Biochemist: The target is the DNA primase/polymerase bifunctional N-terminal domain-containing protein from Nocardia nova.

Target sequence: MFERCHTAHEVAHVYRSLGFEVSCVFDRASLIAGLRVGAVCMPPDIGAAVRNLMNCVRPVHAPVFSSTYRSSKREWIFLVGPPWSPAVETHERQLAQAGVRLLVSGQRLWLPMSDNPIGWFWLEEPRGETLPSRTNVLEAARHVLRRRARVR

Starting minibinder: SKEALKEFIRRFIEAFLAFLKNIKKILKAGSPDAIKLAKEIFQDFMEVVVFIILDYKDDLEEEEKKKQ

Here is the predicted structure of the unmutated complex.
């Protein structure tokens, strides 16, 4: 993805060529979460189950990257498009308790800067501006969590 | 059972009404891409219906485990 990049501006250019509105601040590429492009964060084990479920039901190329942004545990971050149903809003608290969160509108999302699989890296690279709806990602997460609660 | 079926029907209707609302918006906008947009929202809707069906199947299995 970044084989020919030597600077943060070149990395930002790669993201812009895919249709993302990114900025280069503090020598890093980022975007602002909003209605058109958002992010759903979740623990890696839940993220893997969600990705597997969605791929089994529909061939969707959901961009997913792994991050250890803070000294906290690793998270998987799904890039998501607009919602089409308000139904998931009634489950936000339960999802958050399991570590599944939609990034707040207006928050900055820092993006992977290299292909190095240490720290920050894409697990599923973005292929353009087509993203799965946040409704579908959150509904898939809800199903995964319900099933896991039963097994335990 | 009736409880699992009632919940399935409730969730399906909720998703279906949200789908119809989106179709109305697409048609009202009069976009030359209306067919493409309608196909995309239909696929999103059908995917969520699958998740609802899987939850219904799990609910039925849980009820059978309780019957001993």
């Amino acid at each position: 993805m970044f084989e020919r990049c030597h600077t943060a501006h070149e990395v930002a250019h790669v993201y812009r060529s895919l249709g993302f509105e990114v900025s280069c601040v503090f020598d890093r590429a980022s975007l602002i979460a909003g209605l058109r492009v958002g992010a759903v964060c979740m623990p890696p084990d839940i993220g893997a189950a969600v990705r597997n479920l969605m791929n089994c039901v529909r061939p969707v190329h959901a961009p997913v990257f792994s991050s250890t942004y803070r000294s906290s545990k690793r998270e998987w971050i799904f890039l998501v498009g607009p919602p089409w149903s308000p139904a998931v809003e009634t489950h936000e608290r339960q999802l958050a308790q399991a570590g599944v969160r939609l990034l707040v509108s207006g928050q900055r999302l820092w993006l992977p800067m290299s292909d190095n699989p240490i720290g920050w890296f894409w697990l599923e690279e973005p292929r353009g501006e087509t993203l799965p709806s946040r409704t579908n990602v959150l509904e898939a997460a809800r199903h995964v969590l319900r099933r896991r609660a039963r097994v335990r | 059972s009736k409880e699992a079926l009632k919940e399935f029907i409730r969730r399906f209707i909720e998703a279906f009404l949200a789908f119809l609302k989106n179709i109305k918006k697409i048609l009202k906008a009069g976009s030359p891409d209306a067919i493409k947009l309608a196909k995309e929202i239909f696929q999103d809707f059908m995917e969520v219906v699958v998740f609802i069906i899987l939850d219904y199947k799990d609910d039925l299995e849980e009820e059978e485990k309780k019957k001993q």

Structural biologist: All structures and binding outcomes here are computed, not measured.

Biochemist: What do the binder edits Arg11Phe and Asp58Pro do?

Structural biologist: Arg11, in the first helix, forms a salt bridge with target Glu139; Asp58, in the second, pairs with target Arg147 and Arg150. The variant is a far poorer predicted binder, with no reliable placement. Both charges go, and proline may disrupt the helix.

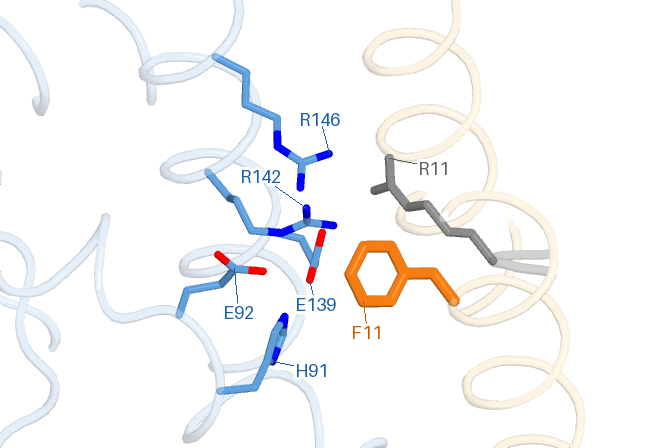
Arg11Phe near target Glu139, Arg142 and Arg146, with old side chains gray, new ones orange and target residues blue. These views use one predicted model apiece and draw its polar contacts as dashes; only those that persist from model to model count as bonds in the text.

Biochemist: And Asp55Gln with Asp58Pro?

Structural biologist: Asp55 hydrogen-bonds to target His143 and pairs with Arg146. Again we get a much poorer predicted binder that cannot be placed confidently. Proline is the shared suspect, though two acids facing arginines also disappear.

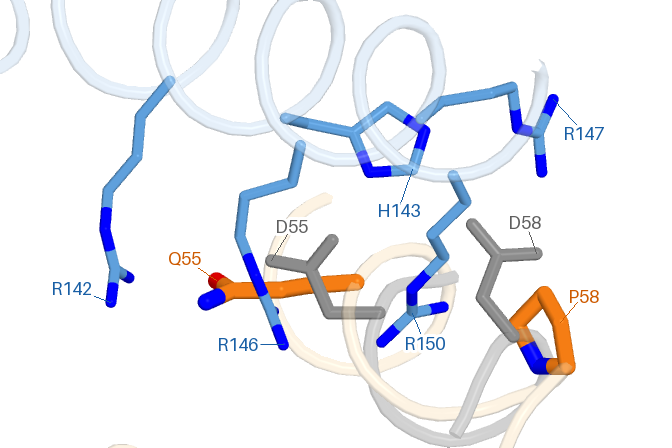
Asp55Gln and Asp58Pro overlaid on the earlier pose, near target His143, Arg146, Arg147 and Arg150.

Biochemist: What about Arg11Thr and Glu47Thr?

Structural biologist: Arg11 pairs with target Glu139, while Glu47, in the second helix, contacts target Val57, Arg58 and Asn136. This is a far poorer predicted binder. Thr11 makes no lasting contact and Thr47 misses Arg58; either lost salt bridge could matter.

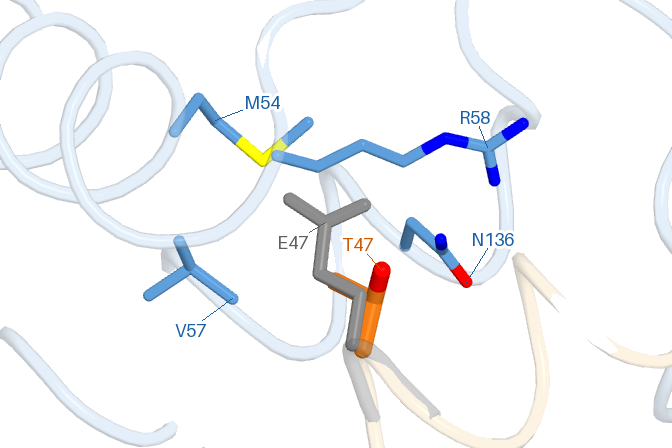
Glu47Thr beside target Val57, Arg58 and Asn136.

Biochemist: Suppose we combine Leu37Glu, Asp44Ser, Glu47Thr and Val48Ser?

Structural biologist: Leu37 makes no steady contact, Asp44 and Glu47 pair with target Arg58, and Val48 rests against target Trp84, Asn136 and Glu139. The combination is a better predicted binder and becomes the best design so far. Ser48 hydrogen-bonds to Asn136 and Glu139, plausibly suiting that polar patch, while Glu37 stays clear. No edit is isolated, but the Arg58 salt bridges look dispensable.

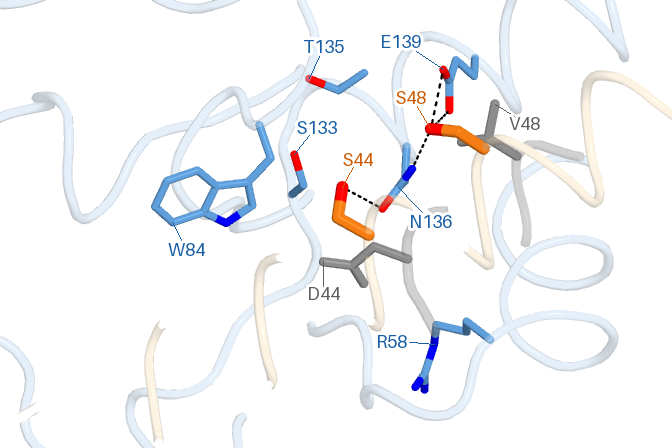
Asp44Ser and Val48Ser near target Arg58, Trp84, Asn136 and Glu139.

Biochemist: From there, Leu17Lys and Ala18Val?

Structural biologist: In the first helix, Leu17 has no regular partner and Ala18 grazes target Trp84 and Ser85. The variant is neither a better nor a poorer predicted binder, and is dropped. Val18 packs against Ser85, apparently adding little, and Lys17 finds no partner.

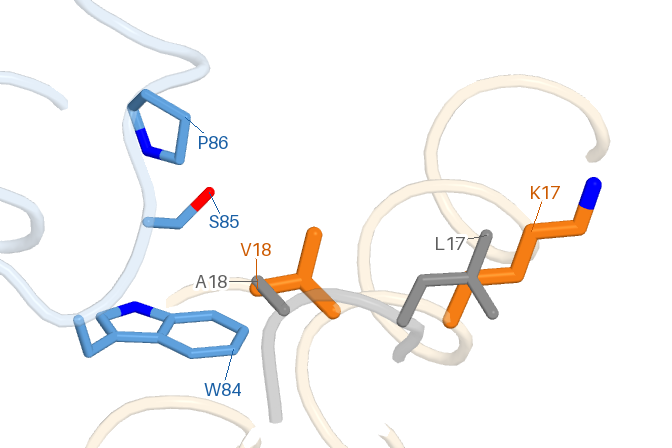
Ala18Val and Leu17Lys, with target Trp84, Ser85 and Pro86.

Biochemist: How about Asp58Val and Glu62Met?

Structural biologist: Both acids pair with target Arg150, and Asp58 also with Arg147. Replacing them gives a far poorer predicted binder. Val58 and Met62 still lean on Arg150, but packing probably cannot substitute for complementary charge.

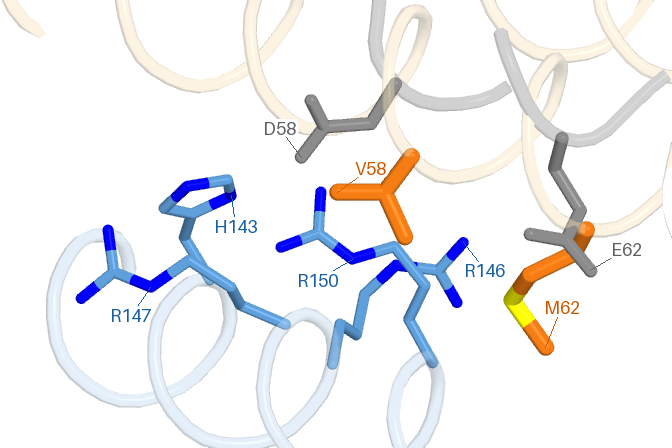
Asp58Val and Glu62Met near target Arg146, Arg147 and Arg150.

Biochemist: What happens with Ala15Lys and Ile41Leu?

Structural biologist: Ala15, in the first helix, has no steady contact; Ile41, in the second, lies against target Trp84. This better predicted binder takes over as the best design so far. Lys15 packs against target Trp84, hydrogen-bonds to Ser85 and pairs with Glu139. Leu41 simply keeps the Trp84 contact, so lysine's reach and charge seem the likelier cause.

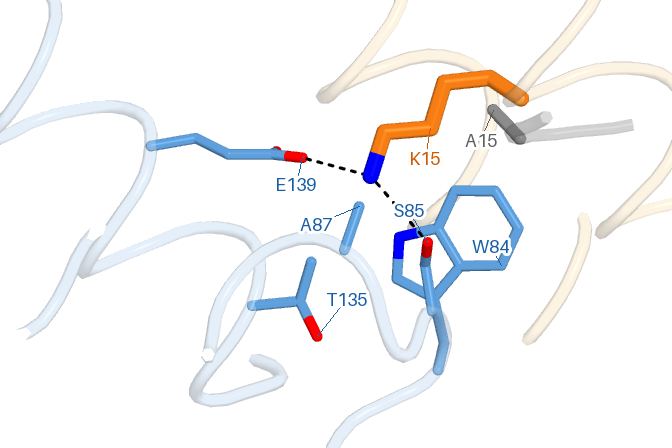
Ala15Lys beside target Trp84, Ser85 and Glu139.

Biochemist: On that background, Arg11Met, Glu40Arg, Leu54Asn and Asp58Gln?

Structural biologist: Arg11 now sits near the like-charged target Arg142. Glu40 brushes target Arg58, Leu54 brushes Leu53 and His143, and Asp58 holds its two arginines. The result is a much poorer predicted binder. The pose shifts: Met11, Arg40 and Asn54 meet target Arg146, Trp84 and Leu53 respectively, while Lys15 leaves Trp84 and Ser85. Gln58 hydrogen-bonds to Arg147, perhaps a weak replacement for two salt bridges.

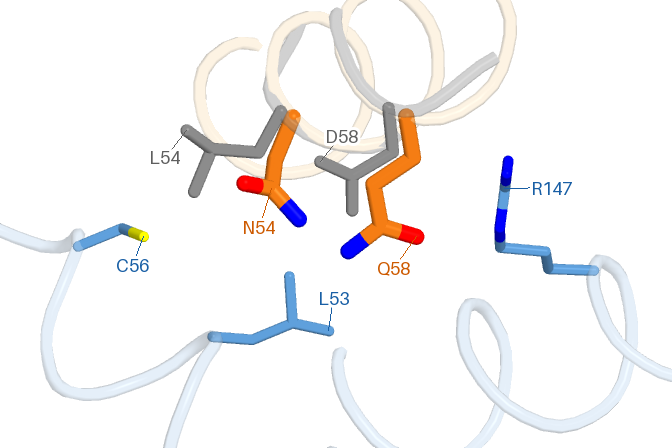
Asp58Gln and Leu54Asn near target Leu53, Cys56 and Arg147, with the old binder overlaid on the new pose.

Biochemist: And Arg11Tyr with Phe51His?

Structural biologist: Arg11 neighbors target Arg142, and Phe51, in the second helix, nestles among target Leu53, Val57, Asn136, Glu139 and Ala140. This makes a far poorer predicted binder, with no dependable pose. Polar histidine may suit that partly hydrophobic pocket badly, but Tyr11 could also be responsible.

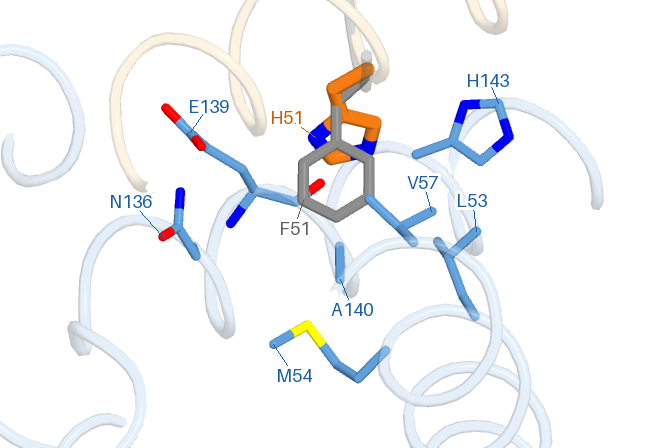
Phe51His overlaid on the earlier pose, among target Leu53, Val57 and Ala140.

Biochemist: What of Gln43Asn and Phe51Ile?

Structural biologist: Gln43 only skims target Arg58 and Val60, while Phe51 occupies that pocket. The variant is a comparable predicted binder and is not kept. Asn43 loses touch, and Ile51 packs against target Glu139, Ala140 and His143. A hydrophobic side chain seems sufficient without a ring.

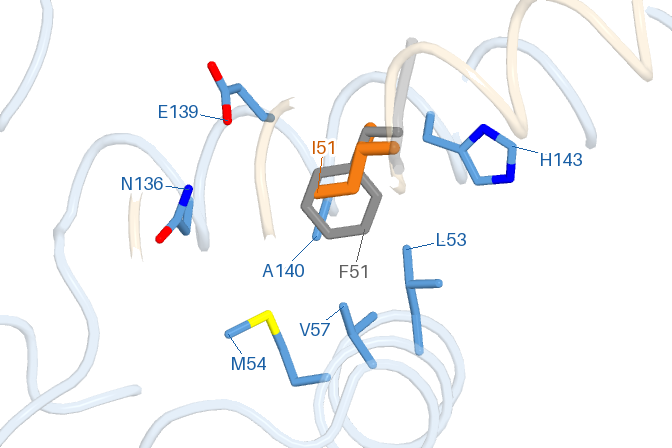
Phe51Ile among target Leu53, Val57, Glu139, Ala140 and His143.

Biochemist: Then Asp55Asn and Glu61Gln?

Structural biologist: Asp55 pairs with target Arg142 and Arg146 and hydrogen-bonds to His143; Glu61 hardly reaches Arg150. As a predicted binder it is about level, so neither edit stays. Gln61 has no steady contact, but Asn55 hydrogen-bonds to His143 and Arg146, which may compensate for the missing charge.

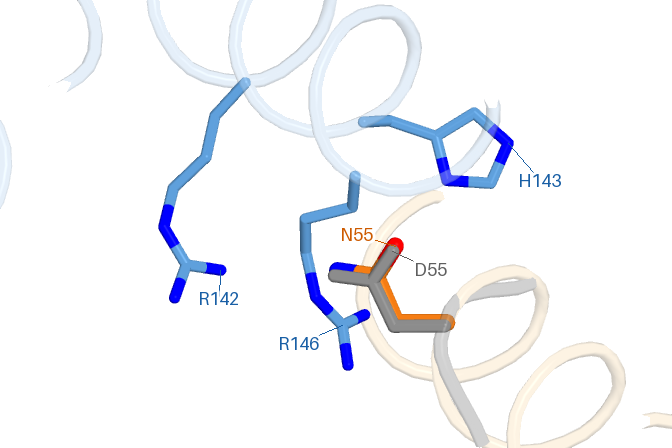
Asp55Asn beside target Arg142, His143 and Arg146.

Biochemist: How do Arg11Leu, Asn22Gln, Leu54Phe and Asp58Arg fare?

Structural biologist: Arg11 lies near target Arg142, and Asn22, in the first helix, hydrogen-bonds to the target's Trp84 backbone. Leu54 grazes target Leu53 and His143, and Asp58 pairs with Arg147 and Arg150. Together the edits yield a far poorer predicted binder, without a trustworthy pose. An arginine facing two arginines would plausibly be repelled, though the other edits may contribute.

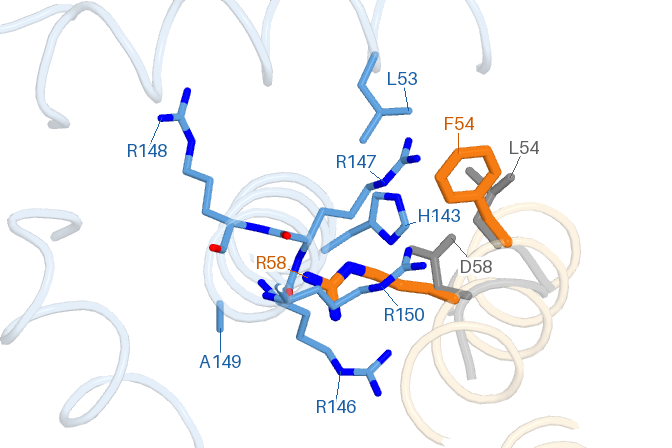
Asp58Arg and Leu54Phe overlaid on the earlier pose, near target Leu53, His143, Arg147 and Arg150.

Biochemist: And Asn22Ile with Ser48Leu?

Structural biologist: Asn22 bonds to the target's Trp84 backbone, and Ser48 now hydrogen-bonds to target Trp84, Asn136 and Glu139. This one is a poorer predicted binder. Ile22 scarcely meets Trp84, and Leu48 only packs against the serine's former partners. The lost backbone bond or leucine's bulk could explain it.

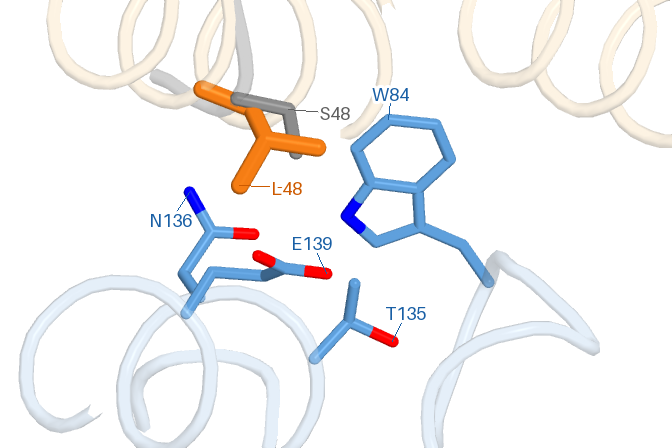
Ser48Leu among target Trp84, Asn136 and Glu139.

Biochemist: What if Leu41Ile, Ser44Asp, Thr47Glu and Ser48Val restore those starting residues?

Structural biologist: Leu41 and Ser44 lie against target Trp84, Ser44 also hydrogen-bonds to Arg58, Thr47 touches Val57 and Asn136, and Ser48 makes its hydrogen bonds. The variant is a similar predicted binder and is set aside. Asp44 and Glu47 regain the Arg58 salt bridges, Val48 packs instead of bonding, and Ile41 just brushes Trp84. With Lys15 present, either set appears workable.

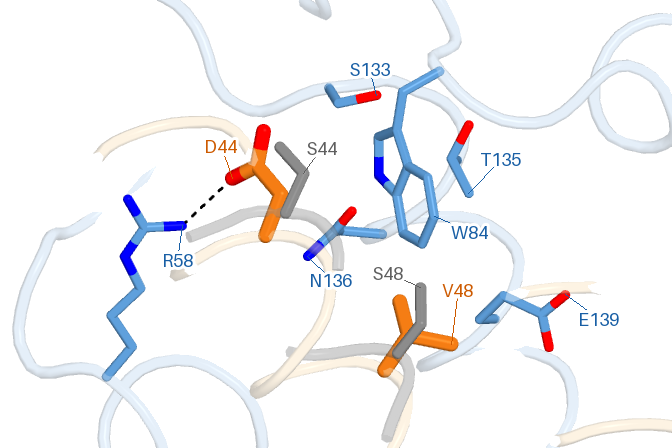
Ser44Asp and Ser48Val near target Arg58, Trp84, Asn136 and Glu139.

Biochemist: What about Phe19His and Glu62Asp?

Structural biologist: Phe19 lightly touches target Trp84, and Glu62 pairs with Arg150. The outcome is an essentially unchanged predicted binder, not carried forward. His19 remains peripheral and Asp62 keeps the salt bridge, so either acid seems to serve.

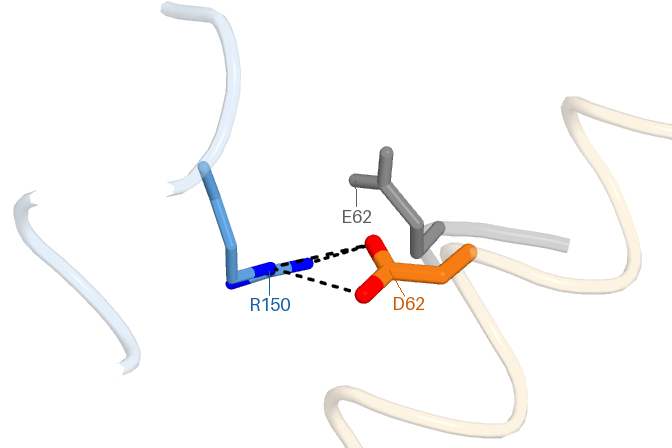
Glu62Asp beside target Arg150.

Biochemist: And Arg11Glu, Asn22Gln, Leu54Phe and Asp58Asn?

Structural biologist: As before, Arg11 is near target Arg142, Asn22 bonds to Trp84, Leu54 skims Leu53 and His143, and Asp58 pairs with Arg147 and Arg150. It is a far poorer predicted binder, with no convincing placement. Losing Asp58's charge may matter, but Gln22 and Phe54 also appeared together in another unplaced variant.

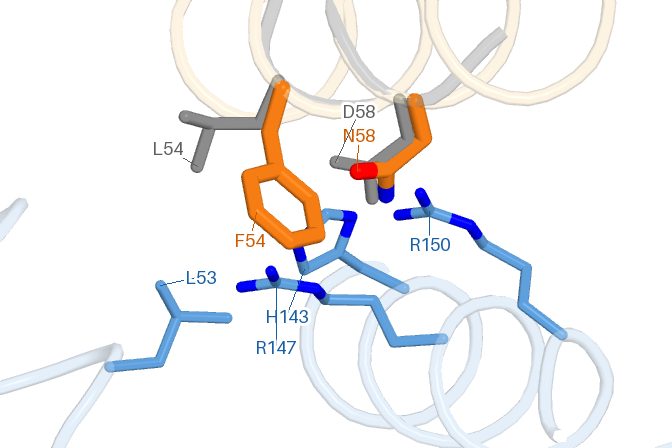
Leu54Phe and Asp58Asn overlaid on the earlier pose, near target Leu53, His143, Arg147 and Arg150.

Biochemist: Which design comes out best overall?

Structural biologist: The one carrying Ala15Lys, Leu37Glu, Ile41Leu, Asp44Ser, Glu47Thr and Val48Ser. It is a far better predicted binder than the start, with a confidently modelled interface.

Final sequence: SKEALKEFIRRFIEKFLAFLKNIKKILKAGSPDAIKEAKELFQSFMTSVVFIILDYKDDLEEEEKKKQ

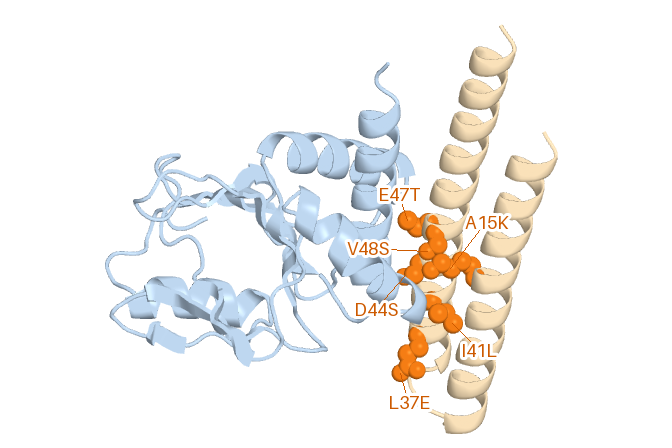
The final complex, with the target pale blue, the binder pale orange and side chains that differ from the start as orange spheres.

Biochemist: So what does this target want from a binder?

Structural biologist: The predictions favor acids facing its arginine-rich helix: Asp58 and Asp59, with either acid at binder position 62, while 55 accepts aspartate or asparagine. They favor lysine at 15 to reach target Glu139 and Ser85, and Asn22, Phe45 and leucine or isoleucine at 41 around target Trp84. Position 51 suits phenylalanine or isoleucine. At 44, 47 and 48, Ser, Thr and Ser do about as well as Asp, Glu and Val once Lys15 is present.

The predictions argue against replacing binder Asp58 or Arg11. Every such variant is a far poorer predicted binder, although neither changes alone and the contacts leave Arg11's role unexplained. Histidine at 51, and isoleucine at 22 together with leucine at 48, also look best avoided.